# Reading a nanobody interface with bacterial single-stranded DNA-binding protein

The starting design was a 122-residue nanobody that sat on a bacterial single-stranded DNA-binding protein, with CDR2 mainly against a helix and CDR3 along a neighbouring strand.

Target sequence: MLNKAMLIGRLGAAPEIRYTQSGIPVATFQIATNERWTNKDGGKEERTEWHRIVVWNQLAEICEKHLNKGKLVYIEGPIRTREYQDKEGNTKRITEVVARNMQMLDRAGDGRKEEVPPPAEDDIPF

Starting nanobody: QVQLQESGGGLVQAGGSLRLSCAAAGRTSSLKSMGWFRQAPGKEREFVGTMFLDLDYTYYADSVKGRFIISRDNAKNTVYLQMNSLKPEDTAVYYCAAGRGLSTEREYYKYWGQGTQVTVSS

Structure prediction before any mutation:
């Protein structure tokens, strides 16, 4: 069986780092991927997809230290869909990529325009 | 394509030290990690430590922290493993490995040396 996603995208905000009760670091952030095409009328269209990335252990601390808004990264790892309960007791589903391998691709370091903000992710347990 | 060549293995008494070298040749500019794994008889290959090359950052397995130090010579594309305070449990074949990403997991290290034997006598 194979479960692997491979993504290249830009961070919408700096990673958020948290620690489990046993002290294990976990970092979370979202990256945007863009798709552009010409529609039937010759118009240019663009779609932005946001991907929630979860990183554990030492790589989490590296992400917190070295990644920031607009950084271009390569992320590779399994897709995980899980359920959690929100504050109102409703069951919610969240899809994440657990990063097991990554690369920092941005060489220019120029400020990147943030054209679409990431979705809000209030109170999502890791 | 990248080729890795280890050297420096051998026999050493407990408490002693040994330094392994790993020279990389070929298209080394794509490498982002170079590190060390080891395999003791009857056991699976396990992570020892790695250097994330662009960050000049080292990370070690808990079993070797404080005793093993990874360093490199940028001019020679060579990574070293300085092994201090060696224990009989450190006896293994040591493999140099390299990958194109930041990872500590074996499957993300694409390039491997042939291994060098380290034997620590009690």
């Amino acid at each position: 069986m194979l479960n692997k996603a491979m993504l290249i995208g830009r961070l919408g905000a700096a990673p958020e780092i948290r620690y489990t009760q046993s002290g294990i670091p976990v970092a979370t952030f979202q990256i945007a991927t863009n798709e552009r095409w010409t529609n039937k009328d010759g118009g240019k269209e663009e779609r932005t997809e946001w991907h929630r990335i979860v990183v554990w252990n030492q790589l989490a601390e590296i992400c917190e230290k070295h990644l920031n808004k607009g950084k271009l990264v390569y992320i590779e790892g399994p897709i995980r869909t899980r359920e959690y309960q929100d504050k109102e007791g409703n069951t919610k589903r969240i899809t994440e990529v657990v990063a097991r391998n990554m690369q920092m691709l941005d060489r220019a370091g120029d400020g990147r325009k943030e054209e679409v903000p990431p979705p809000a992710e209030d109170d999502i347990p890791f | 394509q990248v080729q890795l060549q280890e050297s420096g293995g051998g026999l050493v008494q407990a408490g002693g030290s040994l330094r392994l070298s790993c020279a990389a040749a070929g298209r080394t500019s794509s490498l982002k990690s170079m590190g060390w794994f080891r395999q003791a008889p009857g056991k699976e290959r396990e992570f020892v430590g790695t250097m994330f090359l662009d960050l000049d950052y080292t990370y070690y397995a808990d079993s070797v922290k404080g005793r093993f130090i990874i360093s490199r010579d940028n001019a020679k594309n060579t990574v070293y493993l300085q092994m201090n305070s060696l224990k009989p449990e450190d006896t293994a074949v040591y493999y140099c490995a390299a990958g194109r990403g930041l990872s500590t997991e074996r499957e993300y290290y694409k390039y491997w040396g042939q291994g060098t034997q380290v034997t620590v006598s009690s």

Residues are numbered sequentially along each chain, not by an antibody scheme. The structures and binding outcomes described here all came from computation, and none was measured.

In CDR2, Phe52, Leu55, Tyr57 and Tyr59 covered the target's helical residues Gln58, Ile62 and His66, along with nearby Met104. In CDR3, Leu102 paired its backbone with that of target Met102, while the binder's Arg100, Ser103, Glu105 and Tyr108 met the target's Glu76, Arg100, Asn101 and Gln103. Each mutant was compared with the parent sequence, meaning the best design up to that point.

## The helix face and the strand face

Y59L replaced a binder tyrosine that rested against target Gln58. Computed binding went up, and this mutant became the parent sequence. Leucine kept the Gln58 contact, binder Tyr60 gained a backbone hydrogen bond to that glutamine, and binder Phe52 reached target Leu59. The smaller side chain may have let CDR2 settle better against the helix.

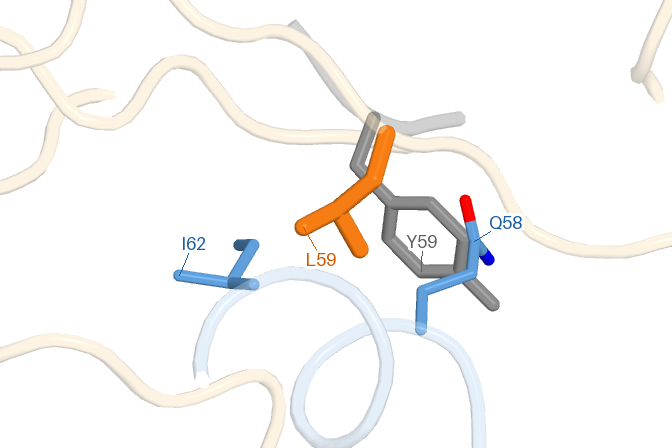
Y59L beside target Gln58 and Ile62, with the old side chain in gray, the new one in orange and target residues in blue. Only one of the repeated predictions is pictured each time, with dashes for its possible hydrogen bonds; the text follows the consensus of the predictions, so the two can differ.

In CDR3, Y108E exchanged a ring that lay across target Glu76, Arg100 and Asn101 for an acid. Computed binding fell sharply, so the tyrosine stayed. The glutamate hydrogen-bonded to Asn101 but lost Arg100 and sat near the negative Glu76, a repulsion that probably went uncompensated here.

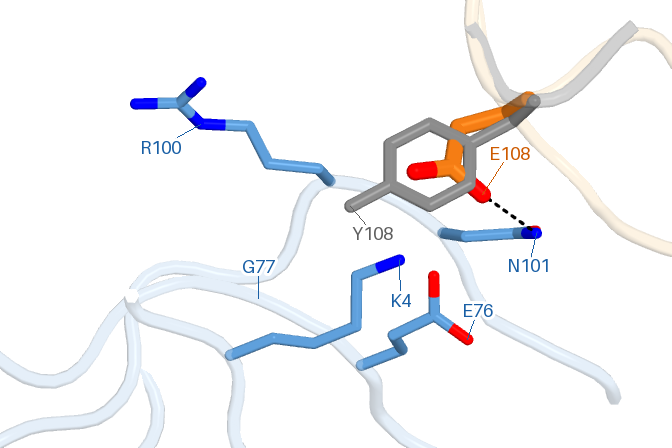
Y108E with target Lys4, Glu76, Arg100 and Asn101.

Y57D put an acid where the binder's tyrosine had leaned on target Ile62. Computed binding rose, and Asp57 joined Leu59 in the parent sequence. The aspartate still touched Ile62 and added a salt bridge to target Lys65 and a hydrogen bond to His66. A short, negative side chain seemed to suit this basic end of the helix.

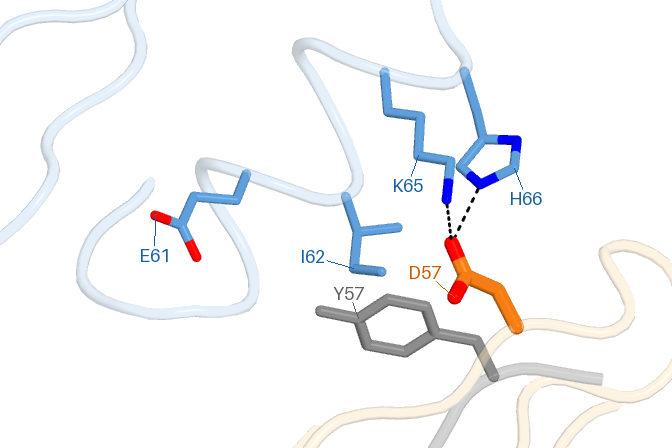
Y57D with target Glu61, Ile62, Lys65 and His66.

## CDR3 along the strand

One mutant combined L102F, S103E and Y108N. Binder Leu102 had touched target Met102 and Met104, Ser103 had hydrogen-bonded to the backbone of target Arg100, and Tyr108 had covered target Glu76, Arg100 and Asn101. Computed binding dropped a long way. The phenylalanine reached additional helix residues, but Glu103 lost the hydrogen bond and Asn108 retained only Asn101. Those losses may have outweighed the extra packing, though no single replacement could be blamed.

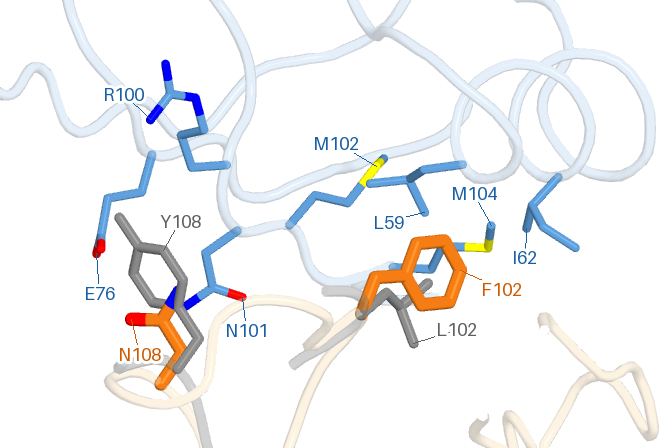
L102F and Y108N with target Leu59, Ile62, Glu76, Arg100, Asn101, Met102 and Met104.

Y108E was then tried on the parent sequence carrying Asp57, again removing the ring from target Glu76, Arg100 and Asn101. Computed binding went down. As before, the glutamate bonded to Asn101 and lay close to Glu76 without engaging Arg100, which suggested the same unfavorable trade.

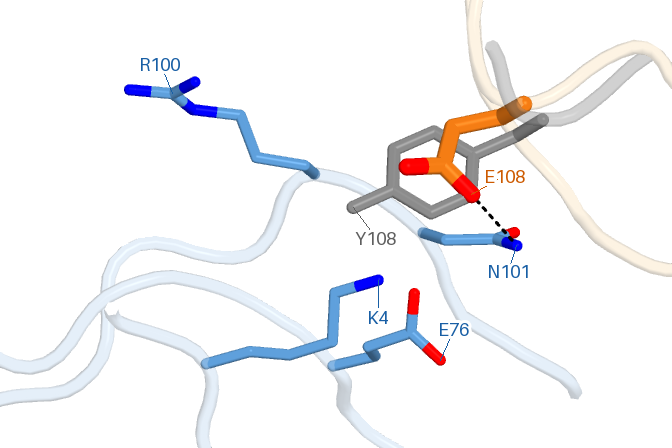
Y108E near target Lys4, Glu76, Arg100 and Asn101.

G99D added a side chain at a binder glycine that had no lasting target contact. The result was lower computed binding. The aspartate only grazed target Asn101, and the backbone hydrogen bond between binder Arg100 and target Gln103 disappeared. Glycine may have allowed a loop shape that aspartate disturbed.

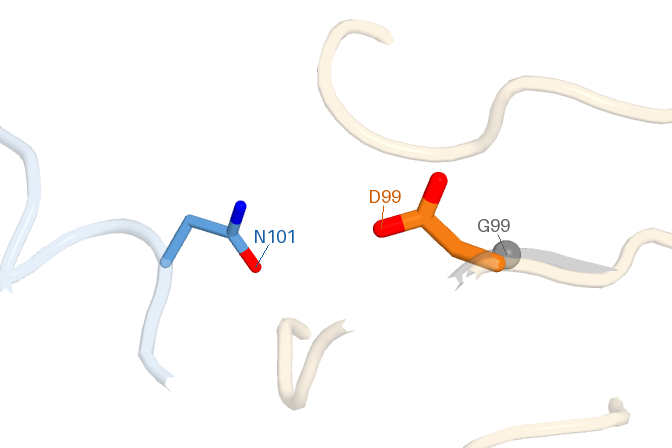
G99D next to target Asn101.

E105I replaced the binder glutamate that lay against target Arg100 and formed a salt bridge with it. Computed binding held about level, and the parent sequence was kept. Isoleucine still rested on the arginine, so nonpolar contact apparently served about as well as the charge pair.

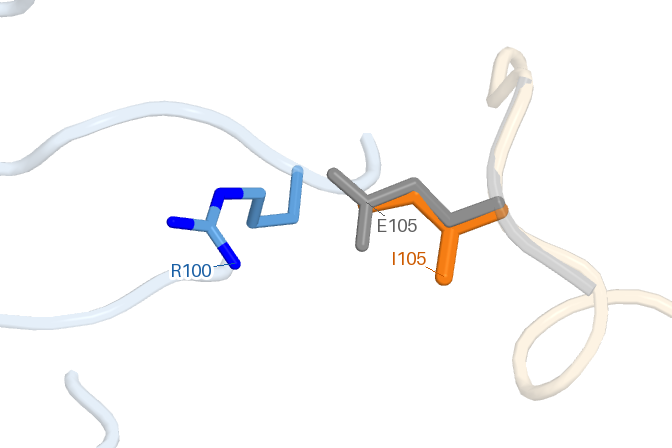
E105I next to target Arg100.

L59V, L102M and S103W together altered the binder's contacts with target Gln58, with Met102 and Met104, and with Arg100 and Asn101, respectively. Computed binding went down steeply. The tryptophan kept the backbone hydrogen bond and spread over target Leu59 and Ala99 through Met102. However, binder Arg100 lost its bond to target Gln103, and binder Glu105 no longer lay against target Arg100. The bulky ring may have displaced the loop, but it was never tested alone.

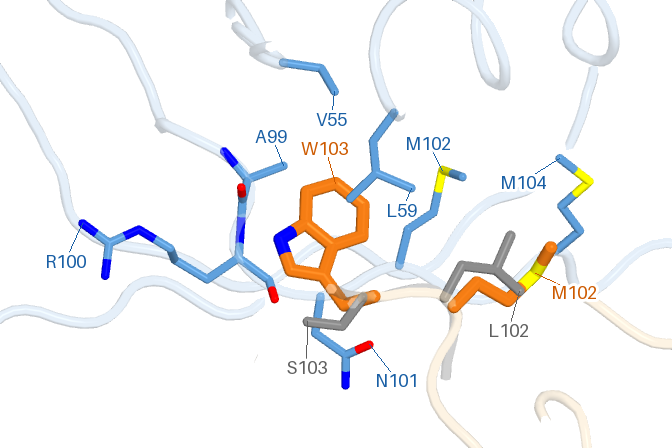
L102M and S103W with target Leu59, Ala99, Arg100, Asn101, Met102 and Met104.

## The methionine patch and its surroundings

L55A, D57Q and L102R came as a set. Binder Leu55 had touched target His66 and Met104, Asp57 had paired with target Lys65 and His66, and Leu102 had covered target Met102 and Met104. Computed binding fell heavily, and the nanobody could not be placed reliably, so its new contacts were unknown. Trimming a leucine, removing a salt bridge and bringing charge to a greasy patch were all plausible costs.

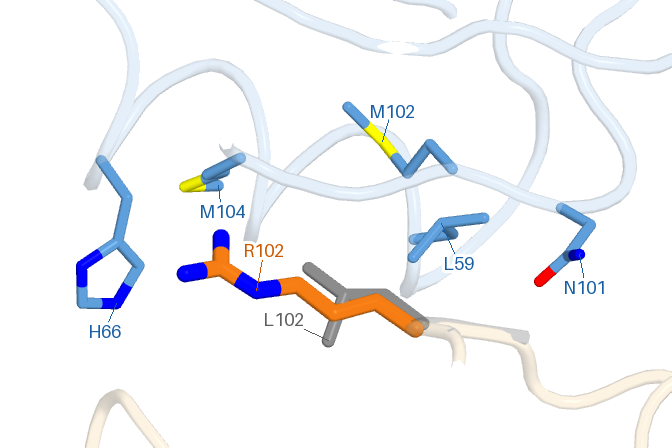
L102R, with the mutant laid onto the earlier design's pose, near target Leu59, His66, Asn101, Met102 and Met104.

L102Y changed only the binder leucine over those methionines. Computed binding was essentially unchanged, and leucine was retained. Tyrosine preserved the backbone pairing and the methionine contacts while also touching target Gln103, so there appeared to be room for a ring but little reward for it.

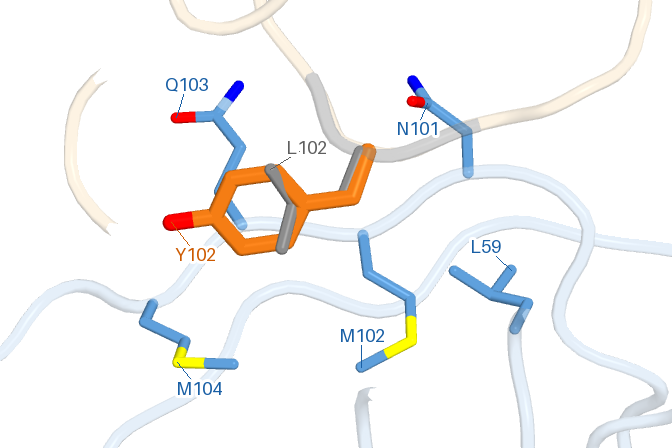
L102Y with target Met102, Gln103 and Met104.

On the helix side, L59H replaced the binder leucine that touched target Gln58. A large drop in computed binding followed. Histidine contacted target Ile62 instead, while binder Phe52 lost target Leu59 and binder Asp57 lost Ile62. Like the original tyrosine, this ring may have hindered the seating of CDR2.

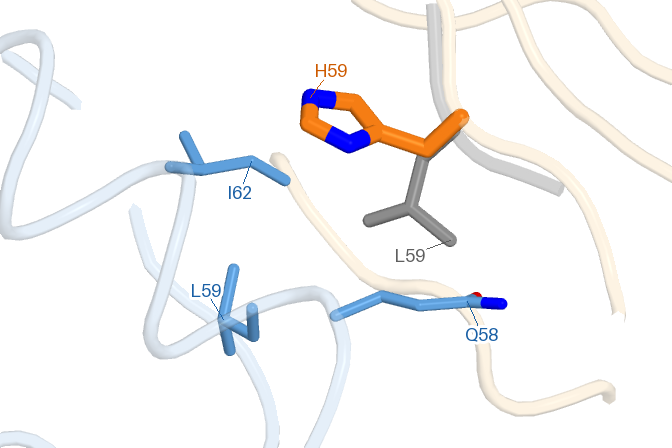
L59H with target Gln58, Leu59 and Ile62.

R106E reversed the charge of a binder residue with no persistent target contact. Computed binding hardly moved, and the replacement was not kept. The glutamate found no partner either, which probably explained the indifference.

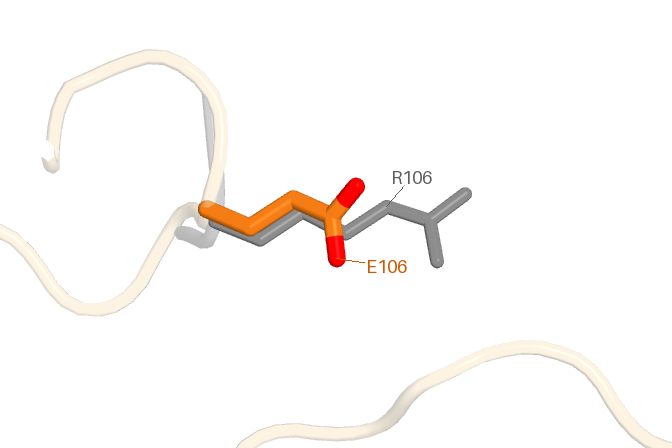
R106E, with no target residue close enough to be drawn.

L102I shifted the branch point of the binder side chain lying on target Met102 and Met104. This left computed binding about where it was, and the parent sequence stood. Isoleucine made the same contacts, backbone pairing included, suggesting that the exact hydrophobic shape mattered little.

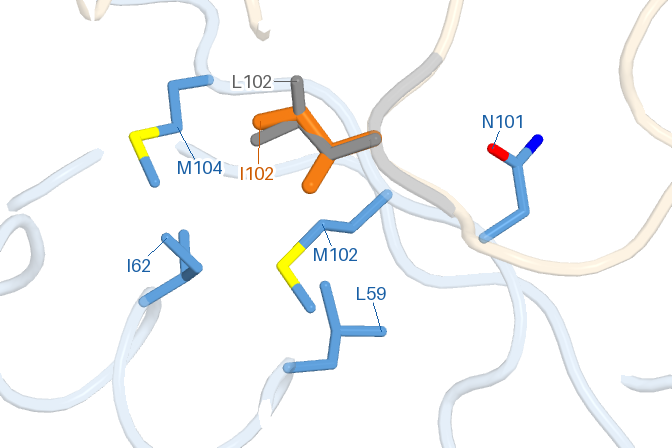
L102I with target Leu59, Ile62, Asn101, Met102 and Met104.

F52K, L59Y and G101L were made together. Binder Phe52 had rested on target Leu59 and Ile62, binder Leu59 had met target Gln58, and Gly101 had brushed target Asn101 through Gln103. Computed binding plunged, and no dependable pose emerged. A charge against the hydrophobic helix face, the restored tyrosine or crowding at the strand could each have contributed.

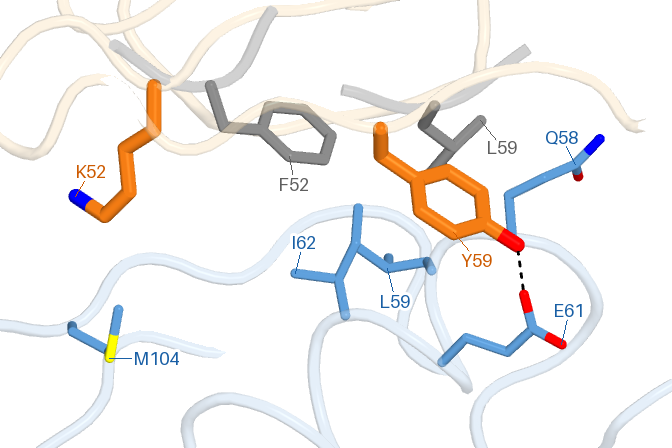
L59Y and F52K with target Gln58, Leu59, Glu61, Ile62 and Met104.

## Around target Arg100 and Gln58

Y108L put an aliphatic side chain in place of the binder ring spanning target Glu76, Arg100 and Asn101. Computed binding declined. Leucine reached only Asn101. Since it carried no charge, the result suggested that lost coverage, perhaps of Arg100 especially, was a cost in itself.

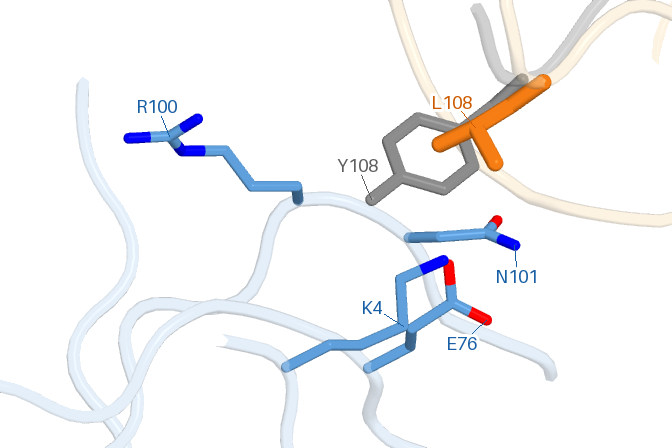
Y108L with target Lys4, Glu76, Arg100 and Asn101.

S103N enlarged the binder serine that touched target Asn101 and hydrogen-bonded to the backbone of target Arg100. Computed binding went down. Asparagine bonded to Asn101 instead, apparently a poorer arrangement than a small hydroxyl tucked against the strand's backbone.

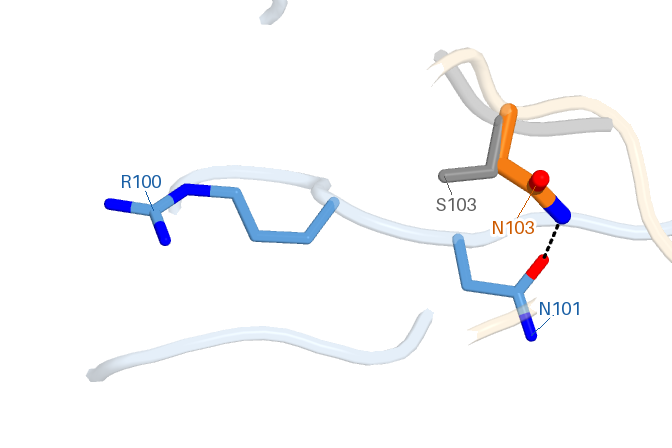
S103N with target Arg100 and Asn101.

D57Y, L59Y and K110D restored both original CDR2 tyrosines and reversed a CDR3 charge. Binder Asp57 had engaged target Ile62, Lys65 and His66, binder Leu59 had touched target Gln58, and Lys110 had lacked a steady partner. Computed binding came out far lower. Both rings gathered on Gln58, the bonds to Lys65 and His66 were gone, and binder Leu55 lost target Met104. Undoing the earlier gains was the likely cause, although Asp110, which also lacked a steady partner, was not tested separately.

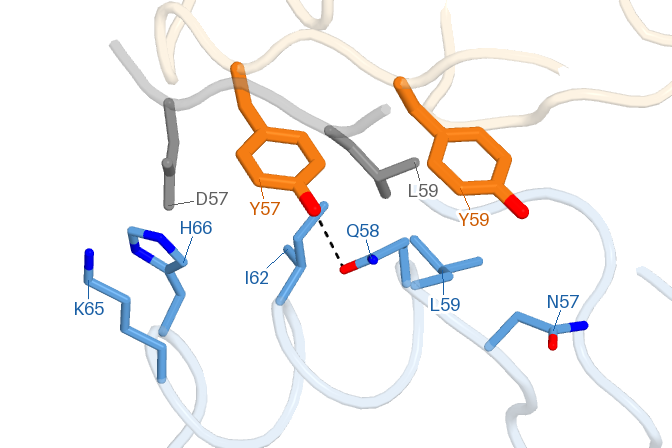
D57Y and L59Y with target Gln58, Leu59, Ile62, Lys65 and His66.

L59A, E105I and Y108E changed the binder leucine on target Gln58, the glutamate paired with target Arg100, and the tyrosine over target Glu76, Arg100 and Asn101. Computed binding went up, and all three replacements were carried forward. Alanine kept the Gln58 contact. Glu108 remained near Glu76 and bonded to Asn101, but now also formed a salt bridge with target Arg100, as did binder Glu107, while Ile105 lay against that arginine.

Alone, E105I had been neutral and Y108E had lowered computed binding. Removing the acid at binder position 105 may have freed the arginine to pair with those at 107 and 108. L59A was never isolated, however, so its share of the gain remained unknown.

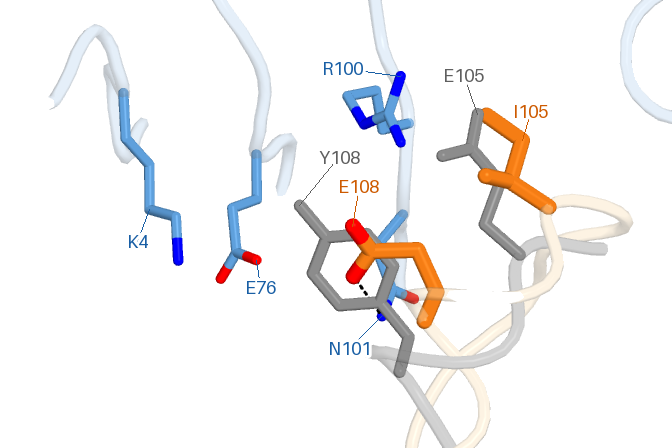
Y108E and E105I with target Lys4, Glu76, Arg100 and Asn101.

## The whole interface

The best design carried Y57D, Y59A, E105I and Y108E relative to the start. Its computed binding was far higher than that of the starting nanobody, and its interface was predicted with confidence.

Final nanobody: QVQLQESGGGLVQAGGSLRLSCAAAGRTSSLKSMGWFRQAPGKEREFVGTMFLDLDDTAYADSVKGRFIISRDNAKNTVYLQMNSLKPEDTAVYYCAAGRGLSTIREEYKYWGQGTQVTVSS

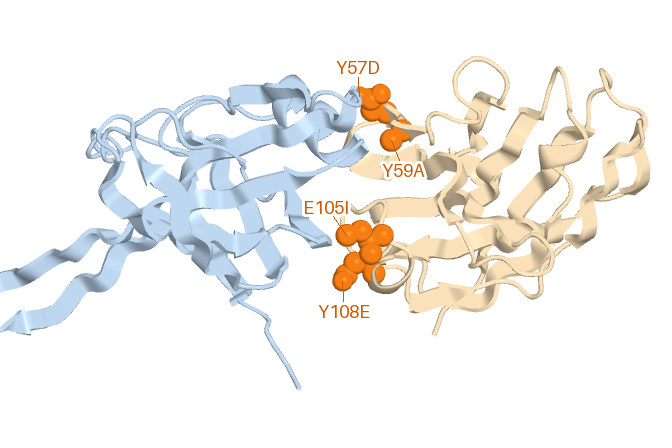
The whole final complex, with the target in pale blue, the binder in pale orange and the side chains that differ from the start as orange spheres.

Along the helix, the predictions favored an aspartate at binder position 57, facing target Lys65 and His66, and a nonaromatic residue such as leucine or alanine at 59, against target Gln58. Hydrophobic Phe52 and Leu55 stayed in the binder over target Ile62 and Met104, though they were only ever replaced alongside other residues.

Along the strand, they favored backbone pairing with target Met102 from a largely hydrophobic residue at binder position 102, where leucine, isoleucine and tyrosine did about equally well, supported by glycine at 99 and serine at 103. Target Arg100 was best served by binder Ile105 with Glu107 and Glu108, and outside that combination tyrosine was the preferred residue at 108.

The predictions argued against rings at binder position 59, larger side chains at 103, an acid at 99, and any residue at 108 that gave up contact with target Arg100.